Biochemist: How does a nanobody grip a helical surface that mixes acidic and polar side chains with patches of hydrocarbon? That is the problem on 5-carboxymethyl-2-hydroxymuconate isomerase from Endozoicomonas montiporae.

The target is: MPHLIIDYSSNLEPHADFNELFESVQGYIEQSSLFPLTGLRCRAFASDHHHITSGDSQYAYVHVNFRIGAGRTVEQLKQSGEAINRLLLDWLEPVNTRGQIICALSFEITQIDSGLSWKHNPVRAHMARH

The starting nanobody is: QVQLQESGGGLVQAGGSLRLSCAASGSGATGLETGWYRQAPGKEREFVAAILLVGTTNYADSVKGRFTISRDNAKNTVYLQMNSLKPEDTAVYYCAVTRGPSGNKRYWGQGTQVTVSS

Folding the sequences together gives this model.
């Protein structure tokens, strides 16, 4: 159900720990009780061909999309966005403080149409059996 | 790596108040949970209060109604307001930040002494 989808410039790769970020997002999902943990899907894709602002090779980007189903209020969505954004900024803070590359962040939530969504989740059944 | 600095401890008479601060800096300053623990001499460290990333607060039964945890996100600082202090509240108070699920990445401050005299 919740997808965390990341695309980023490949020059970010040596400077950022994506597994650390994914673990923190899992922790948020568990705390919030707004989204099913069994539906959490985190993934990241490197762009080898990119141009950021002036094209200077020390510029990098990371783009994050949190894709969710319907059924949350605008206030719940804003609270989720603020919490995840704080985790993202904290995750990038050492990269931008060290300054070998300068990484821009963009983050949004996408709510999908429930009438145009089909799911098959054997992970939930497997977790229930231990 | 996250660094935690506690302040606000000291000596206070029973019935008095203190406000503890936990300032977080460095990488990972925003955690999934920030909490206060305390340890009296010869005893195990025990949970006092916590505030979660989502804003939920939890308290040990022994401090409910007397202690309040709060957070200032702009300063990366978590506070423990301690009212109606009792001699049994005497302990070293530790701030801790938890960054991983199930508490597997917890980082501790150095502690601040709270002493409540009768």

Structural biologist: Every structure and binding effect here is computed, not measured. Numbering runs sequentially along each chain, without an antibody scheme. Changes are always in the binder, and the baseline is the best design so far.

Biochemist: Leu52 in CDR2 rests against target Gln31. Does Leu52→Gly make the binder stick better?

Structural biologist: No, predicted binding is far worse, with no reliable placement on the target. Glycine presumably removes support for Gln31 and loosens the loop.

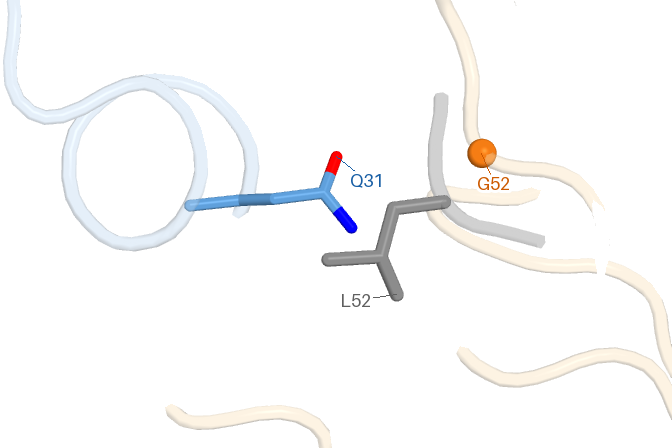
Leu52→Gly beside target Gln31, with the old side chain gray, the new one orange and target residues blue. Throughout, dashed lines are the polar contacts of just the one model drawn; the text follows the consensus of the predictions, so the two can differ.

Biochemist: In CDR3, Arg99 forms salt bridges with target Glu20 and Asp90, while Gly100 has no steady partner. Is Arg99→Lys/Gly100→Thr better or worse?

Structural biologist: Better, by prediction, so it becomes the baseline. Lys99 keeps only the Asp90 bridge and Thr100 grazes target Glu23, while binder Gly28 loses its Asp90 hydrogen bond and Lys105 its Glu23 bridge. These contacts don't explain the gain, and neither change can be credited alone.

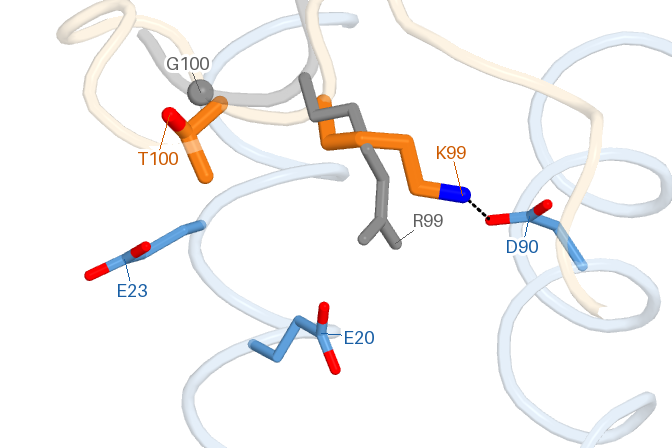
Arg99→Lys/Gly100→Thr with target Glu20, Glu23 and Asp90.

Biochemist: In CDR1, Gly28 skims target Asp90, Glu93 and Pro94. Leu32 lies against target Ser24 and Gly27, its backbone hydrogen-bonded to Gln31. Does Gly28→Asp/Leu32→Phe bind more tightly?

Structural biologist: No, far less tightly in the model, which finds no convincing complex. Aspartate could repel the nearby acids, or the ring could crowd the helix.

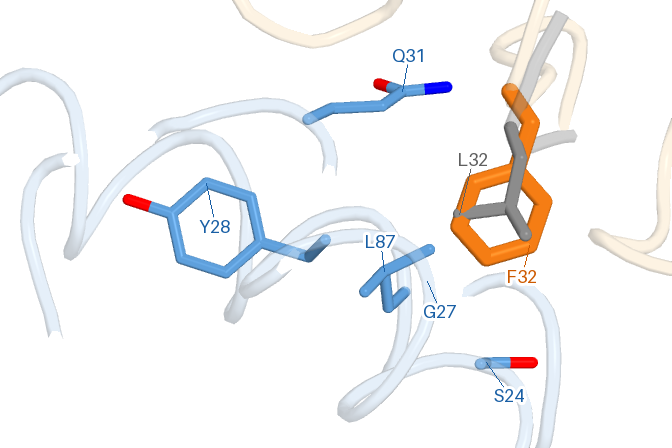
Leu32→Phe amid target Ser24, Gly27, Tyr28, Gln31 and Leu87.

Biochemist: Ser102 in CDR3 has no steady target contact. Does Ser102→Arg help?

Structural biologist: No, predicted binding stays roughly where it was. The arginine finds no partner either, and the baseline stands.

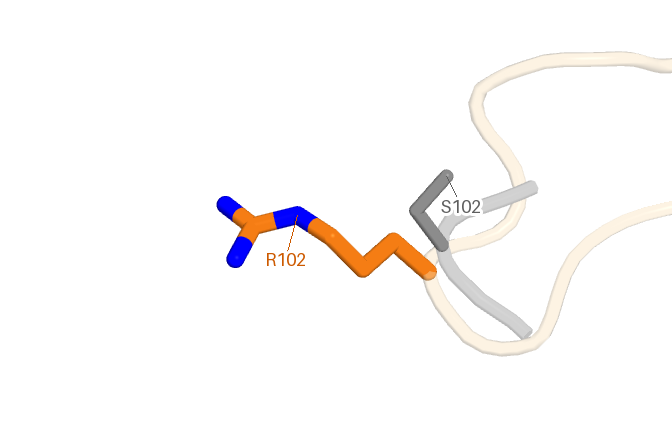
Ser102→Arg, with no target residue close enough to draw.

Biochemist: Is Gly28→Val, at that light contact with target Asp90, Glu93 and Pro94, better or worse?

Structural biologist: Better, as computed, and it is carried forward. Val28 only brushes Asp90, but the backbone hydrogen bond to Asp90 from binder Ala29 gives way to one from Gly31. Binder Leu32 reaches target Leu87, and Lys99 bridges to Glu20. Valine may restrict the loop to a better-fitting shape.

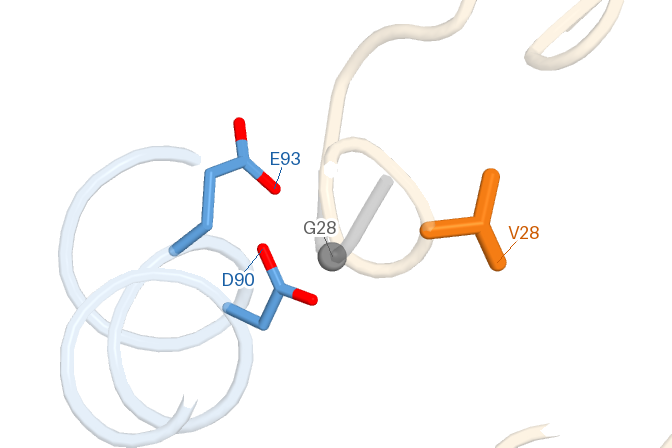
Gly28→Val near target Asp90 and Glu93.

Biochemist: Arg106 in CDR3 makes no lasting contact. Does Arg106→Gln tighten binding?

Structural biologist: No, it is predicted to weaken it, so arginine stays. Gln106 is equally detached; binder Lys105 now leans on target Glu20, but Lys99 loses its bridge there. Less positive charge may suit this acidic surface poorly.

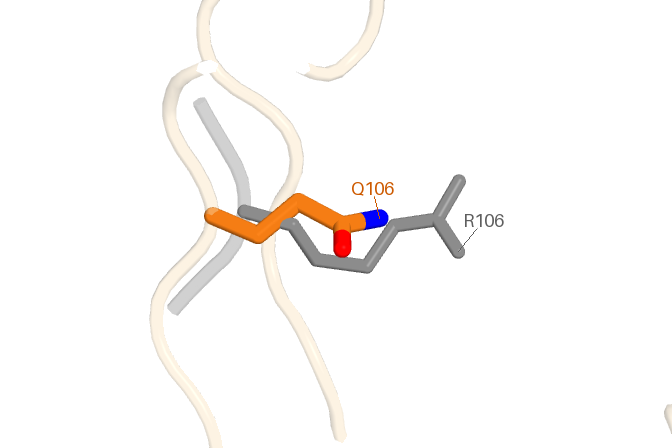
Arg106→Gln, with no target residue within drawing range.

Biochemist: Binder Ser27 touches target Pro94, Leu32 sits among Ser24, Gly27, Gln31 and Leu87, and Leu52 meets Gln31. Does Ser27→Trp/Leu32→Pro/Leu52→Met stick better?

Structural biologist: No, predicted binding is much worse, without a dependable docking arrangement. Proline lacks a backbone NH and could distort CDR1, but this mutant can't apportion blame.

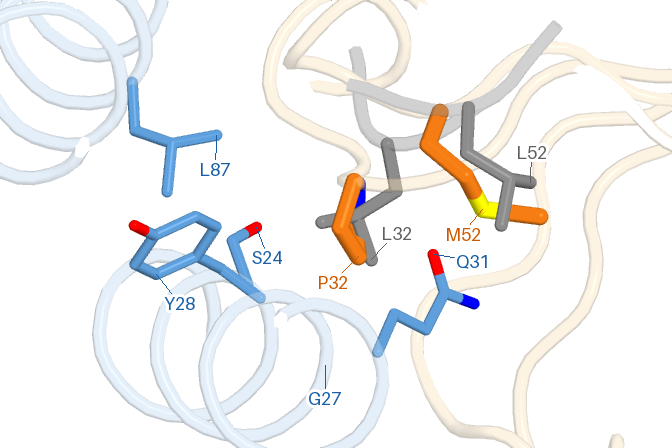
Leu32→Pro/Leu52→Met with target Ser24, Gly27, Tyr28, Gln31 and Leu87.

Biochemist: The backbone of Gly31 in CDR1 hydrogen-bonds to target Asp90. Better or worse with Gly31→Phe?

Structural biologist: Far worse, the model predicts. Phe31 makes no steady contact. Binder Thr30 settles against Leu87 and Asp90 but loses its Asp90 hydrogen bond, while Ser27 leaves Pro94 and Leu32 leaves Ser24. A side chain here seems to reshape the loop.

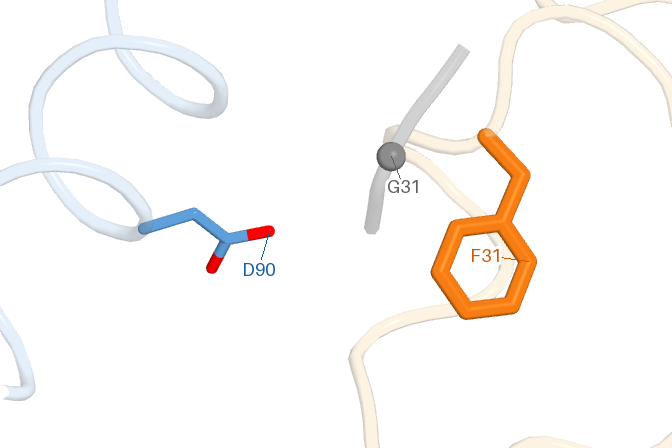
Gly31→Phe beside target Asp90.

Biochemist: Take Leu52, against target Gln31, together with the partnerless Arg106. Does Leu52→Gln/Arg106→Gln bind more tightly?

Structural biologist: No, less tightly by prediction. Gln52 still meets Gln31, and Gln106 touches nothing steadily. Binder Val28 and Lys99 engage Asp90, but Thr30 loses its hydrogen bond there and its Arg86 contact, and Ser27 leaves Pro94. Arg106→Gln was already unfavorable alone, so it may be responsible.

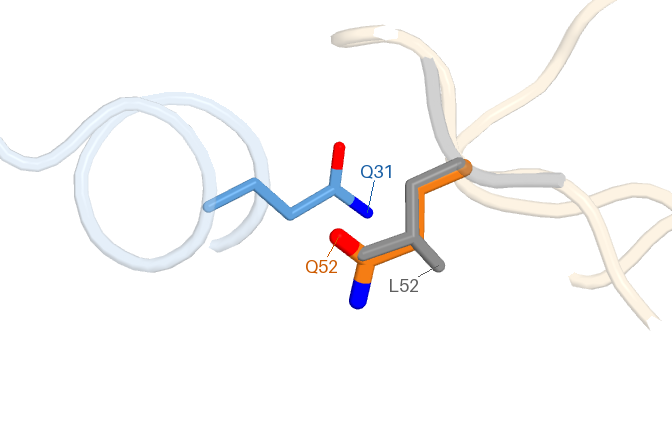
Leu52→Gln, from the mutant with Arg106→Gln, beside target Gln31.

Biochemist: Now pair that Gln31 contact with the unengaged Ser102. Does Leu52→Gln/Ser102→Arg improve binding?

Structural biologist: No, computed binding gets worse. Gln52 holds its contact and Arg102 has none. Binder Thr30 gains a hydrogen bond to target Arg86, but Gly31 lets go of Asp90, Leu32 of Leu87, and Lys99 of Glu20. Those losses may account for it, though their cause is unclear.

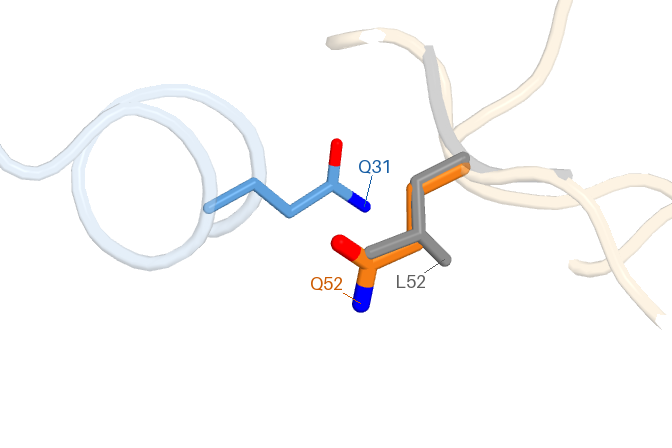
Leu52→Gln, from the mutant with Ser102→Arg, beside target Gln31.

Biochemist: Val54 in CDR2 nestles against target Tyr28, Gln31 and Ser32, with a backbone hydrogen bond to Gln31. Binder Ser27 still touches Pro94, and Leu32 lies between Ser24 and Leu87. How does Ser27→Asn/Leu32→Glu/Val54→Leu compare?

Structural biologist: Much worse than the baseline in the prediction, with no trustworthy binding mode. Burying a carboxylate in leucine's place is a plausible cost, although the other changes could contribute.

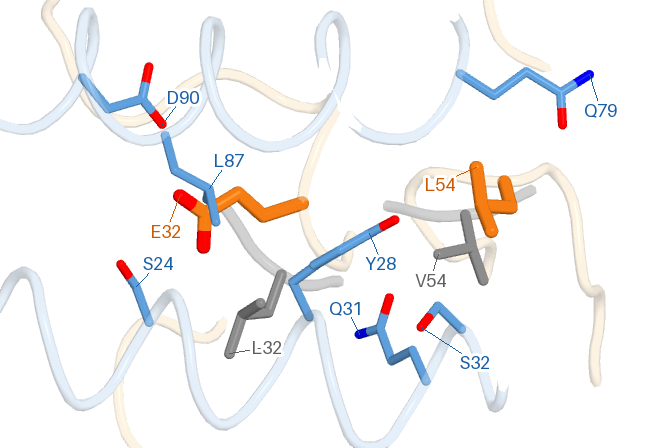
Leu32→Glu/Val54→Leu laid onto the earlier design's pose, with target residues including Ser24, Tyr28, Gln31, Ser32 and Leu87.

Biochemist: Does Leu52→Gln alone, at the contact with target Gln31, bind more tightly?

Structural biologist: No, about as tightly, as modelled, so the baseline stands. Glutamine preserves the contact. Given the glycine result, this position seems to need some bulk, though not necessarily pure hydrocarbon.

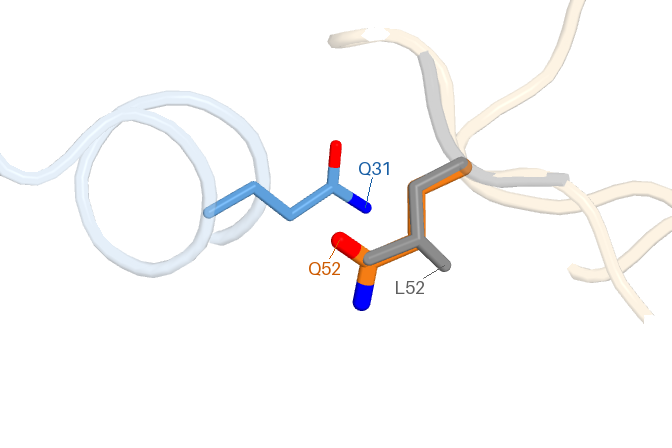
Leu52→Gln alone beside target Gln31.

Biochemist: Back to binder Gly31 and its backbone bond to target Asp90. Does Gly31→Asn help?

Structural biologist: No, it makes predicted binding far worse. Asn31 has no steady partner. Binder Thr30 again loses its Asp90 hydrogen bond and shifts onto Leu87, while Leu32 leaves Leu87 and Ser27 leaves Pro94. With polar and aromatic replacements both unfavorable, the loop probably needs glycine's small size or backbone freedom.

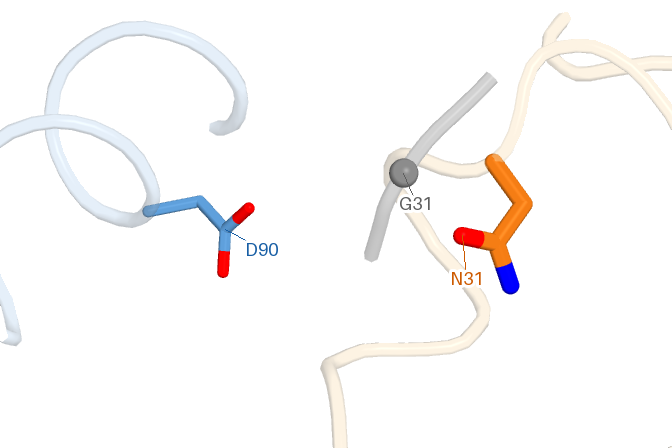
Gly31→Asn beside target Asp90.

Biochemist: Thr98 in CDR3 has no lasting target contact. Is Thr98→Ser better or worse?

Structural biologist: Neither; the prediction is about the same. Serine makes no contact either, so the methyl group appears unimportant. The baseline keeps threonine.

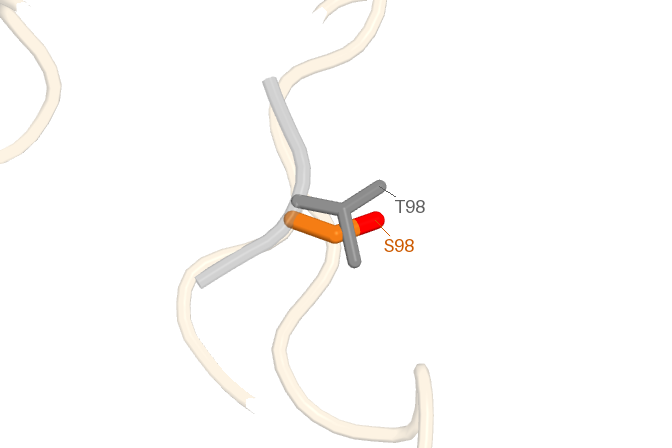
Thr98→Ser, with no target residue near enough to show.

Biochemist: Pro101 in CDR3 rests on target Glu23 and Gly27, near Leu32's contacts with Ser24, Gly27, Gln31 and Leu87. Does Leu32→Val/Pro101→Arg bind more tightly?

Structural biologist: No, far less tightly by computation, and the binder's position becomes uncertain. Valine may fall short of leucine's partners, or losing proline may slacken CDR3.

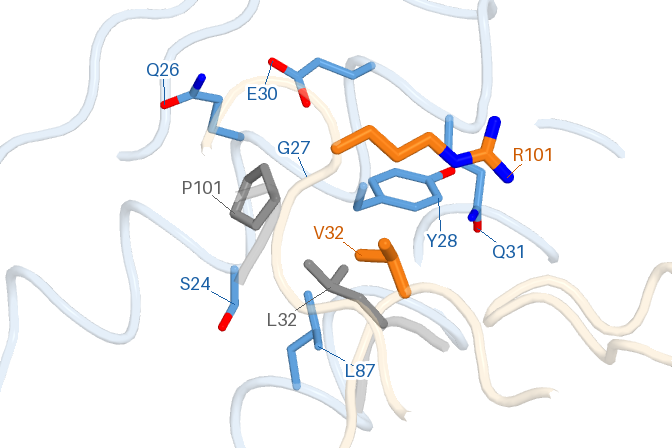
Leu32→Val/Pro101→Arg with target residues including Ser24, Gln26, Gly27, Glu30 and Leu87.

Biochemist: Does Leu32→Phe by itself, among target Ser24, Gly27, Gln31 and Leu87, stick better?

Structural biologist: No, predicted binding is far worse, and no credible complex emerges. This time the change is isolated: hydrophobicity is not enough, and the rigid ring probably doesn't fit the space.

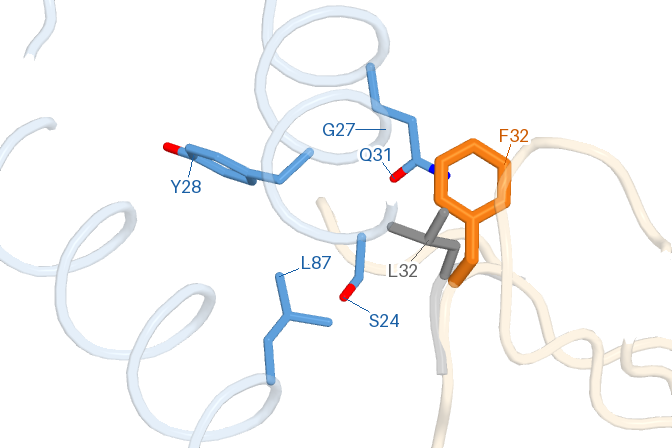
Leu32→Phe alone amid target Ser24, Gly27, Tyr28, Gln31 and Leu87.

Biochemist: Thr34 in CDR1 and Ser102 lack steady partners, while Leu52 touches target Gln31. Is Thr34→Lys/Leu52→Gln/Ser102→Arg better or worse?

Structural biologist: Better in the model, and all three enter the baseline. Gln52 keeps Gln31, neither new cation makes steady contact, and binder Leu32 now reaches target Tyr28. The mutant without Lys34 was worse, so lysine makes the difference in this combination, perhaps through long-range attraction or by repositioning CDR1.

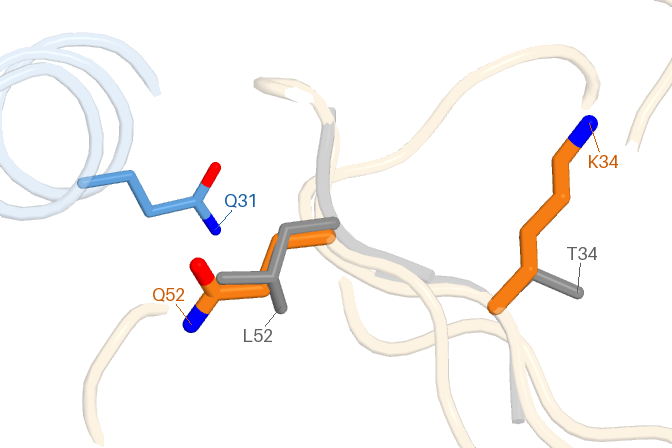
Leu52→Gln/Thr34→Lys with target Gln31.

Biochemist: Asn104 in CDR3 has no steady contact. Does Asn104→Gly bind more tightly?

Structural biologist: Yes, it is predicted to, and it is kept. Gly104 itself stays clear, but binder Arg102 now bridges to target Glu30, and Lys105 bridges to Asp17 and lies against Glu20. Binder Leu53 loses touch with Tyr28. Glycine may let the loop turn its charges toward the acids.

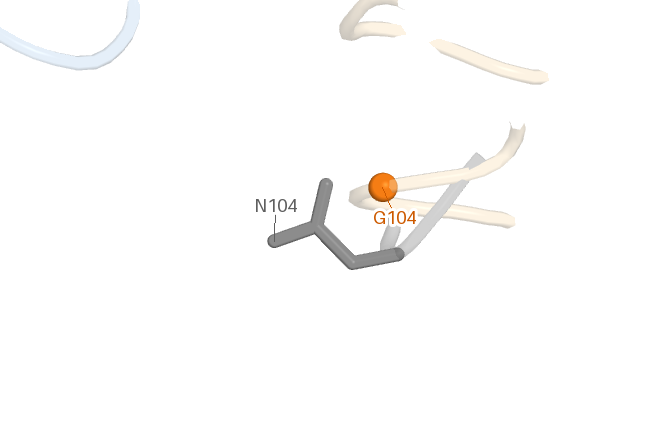
Asn104→Gly, with no target residue close enough to draw.

Biochemist: Which design comes out best overall?

Structural biologist: That last mutant, with a confidently modelled interface and far better predicted binding than the start. It carries Gly28→Val/Thr34→Lys/Leu52→Gln/Arg99→Lys/Gly100→Thr/Ser102→Arg/Asn104→Gly.

Its sequence is: QVQLQESGGGLVQAGGSLRLSCAASGSVATGLEKGWYRQAPGKEREFVAAIQLVGTTNYADSVKGRFTISRDNAKNTVYLQMNSLKPEDTAVYYCAVTKTPRGGKRYWGQGTQVTVSS

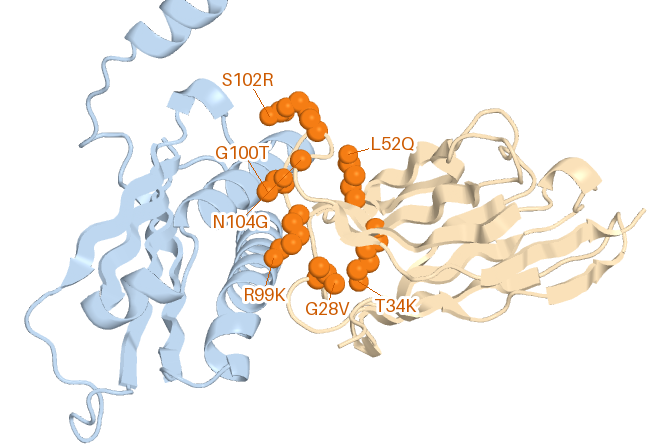
The final complex, with the target pale blue, the binder pale orange and side chains that differ from the start as orange spheres.

Biochemist: So what does this target want from a binder?

Structural biologist: The predictions favor a close-fitting center with positive charge alongside. Binder Leu32 fits among target Ser24, Gly27, Tyr28 and Leu87. In CDR2, Leu53 covers target Ala83 and Leu87, and Val54 covers Tyr28 and Ser32, though neither is tested alone. All three hydrogen-bond to target Gln31 through their backbones, while position 52 supports it with leucine or glutamine. CDR1 does best with Val28 and Gly31, presenting the Thr30 and Gly31 backbone to target Asp90.

In CDR3, Thr100 and Pro101 lie against target Glu23, and Lys99, Arg102 and Lys105 meet the acids Asp17, Glu20 and Glu30. Added charge seems to depend on its setting, since Arg102 pairs up only once Gly104 is present. Lys34 and Arg106 are favored even without steady contacts.

In the binder, the predictions argue against side chains at 31, glycine at 52, losing the charge at 106, and replacing Leu32, whose every substitution, alone or in company, leaves the model without a reliable complex.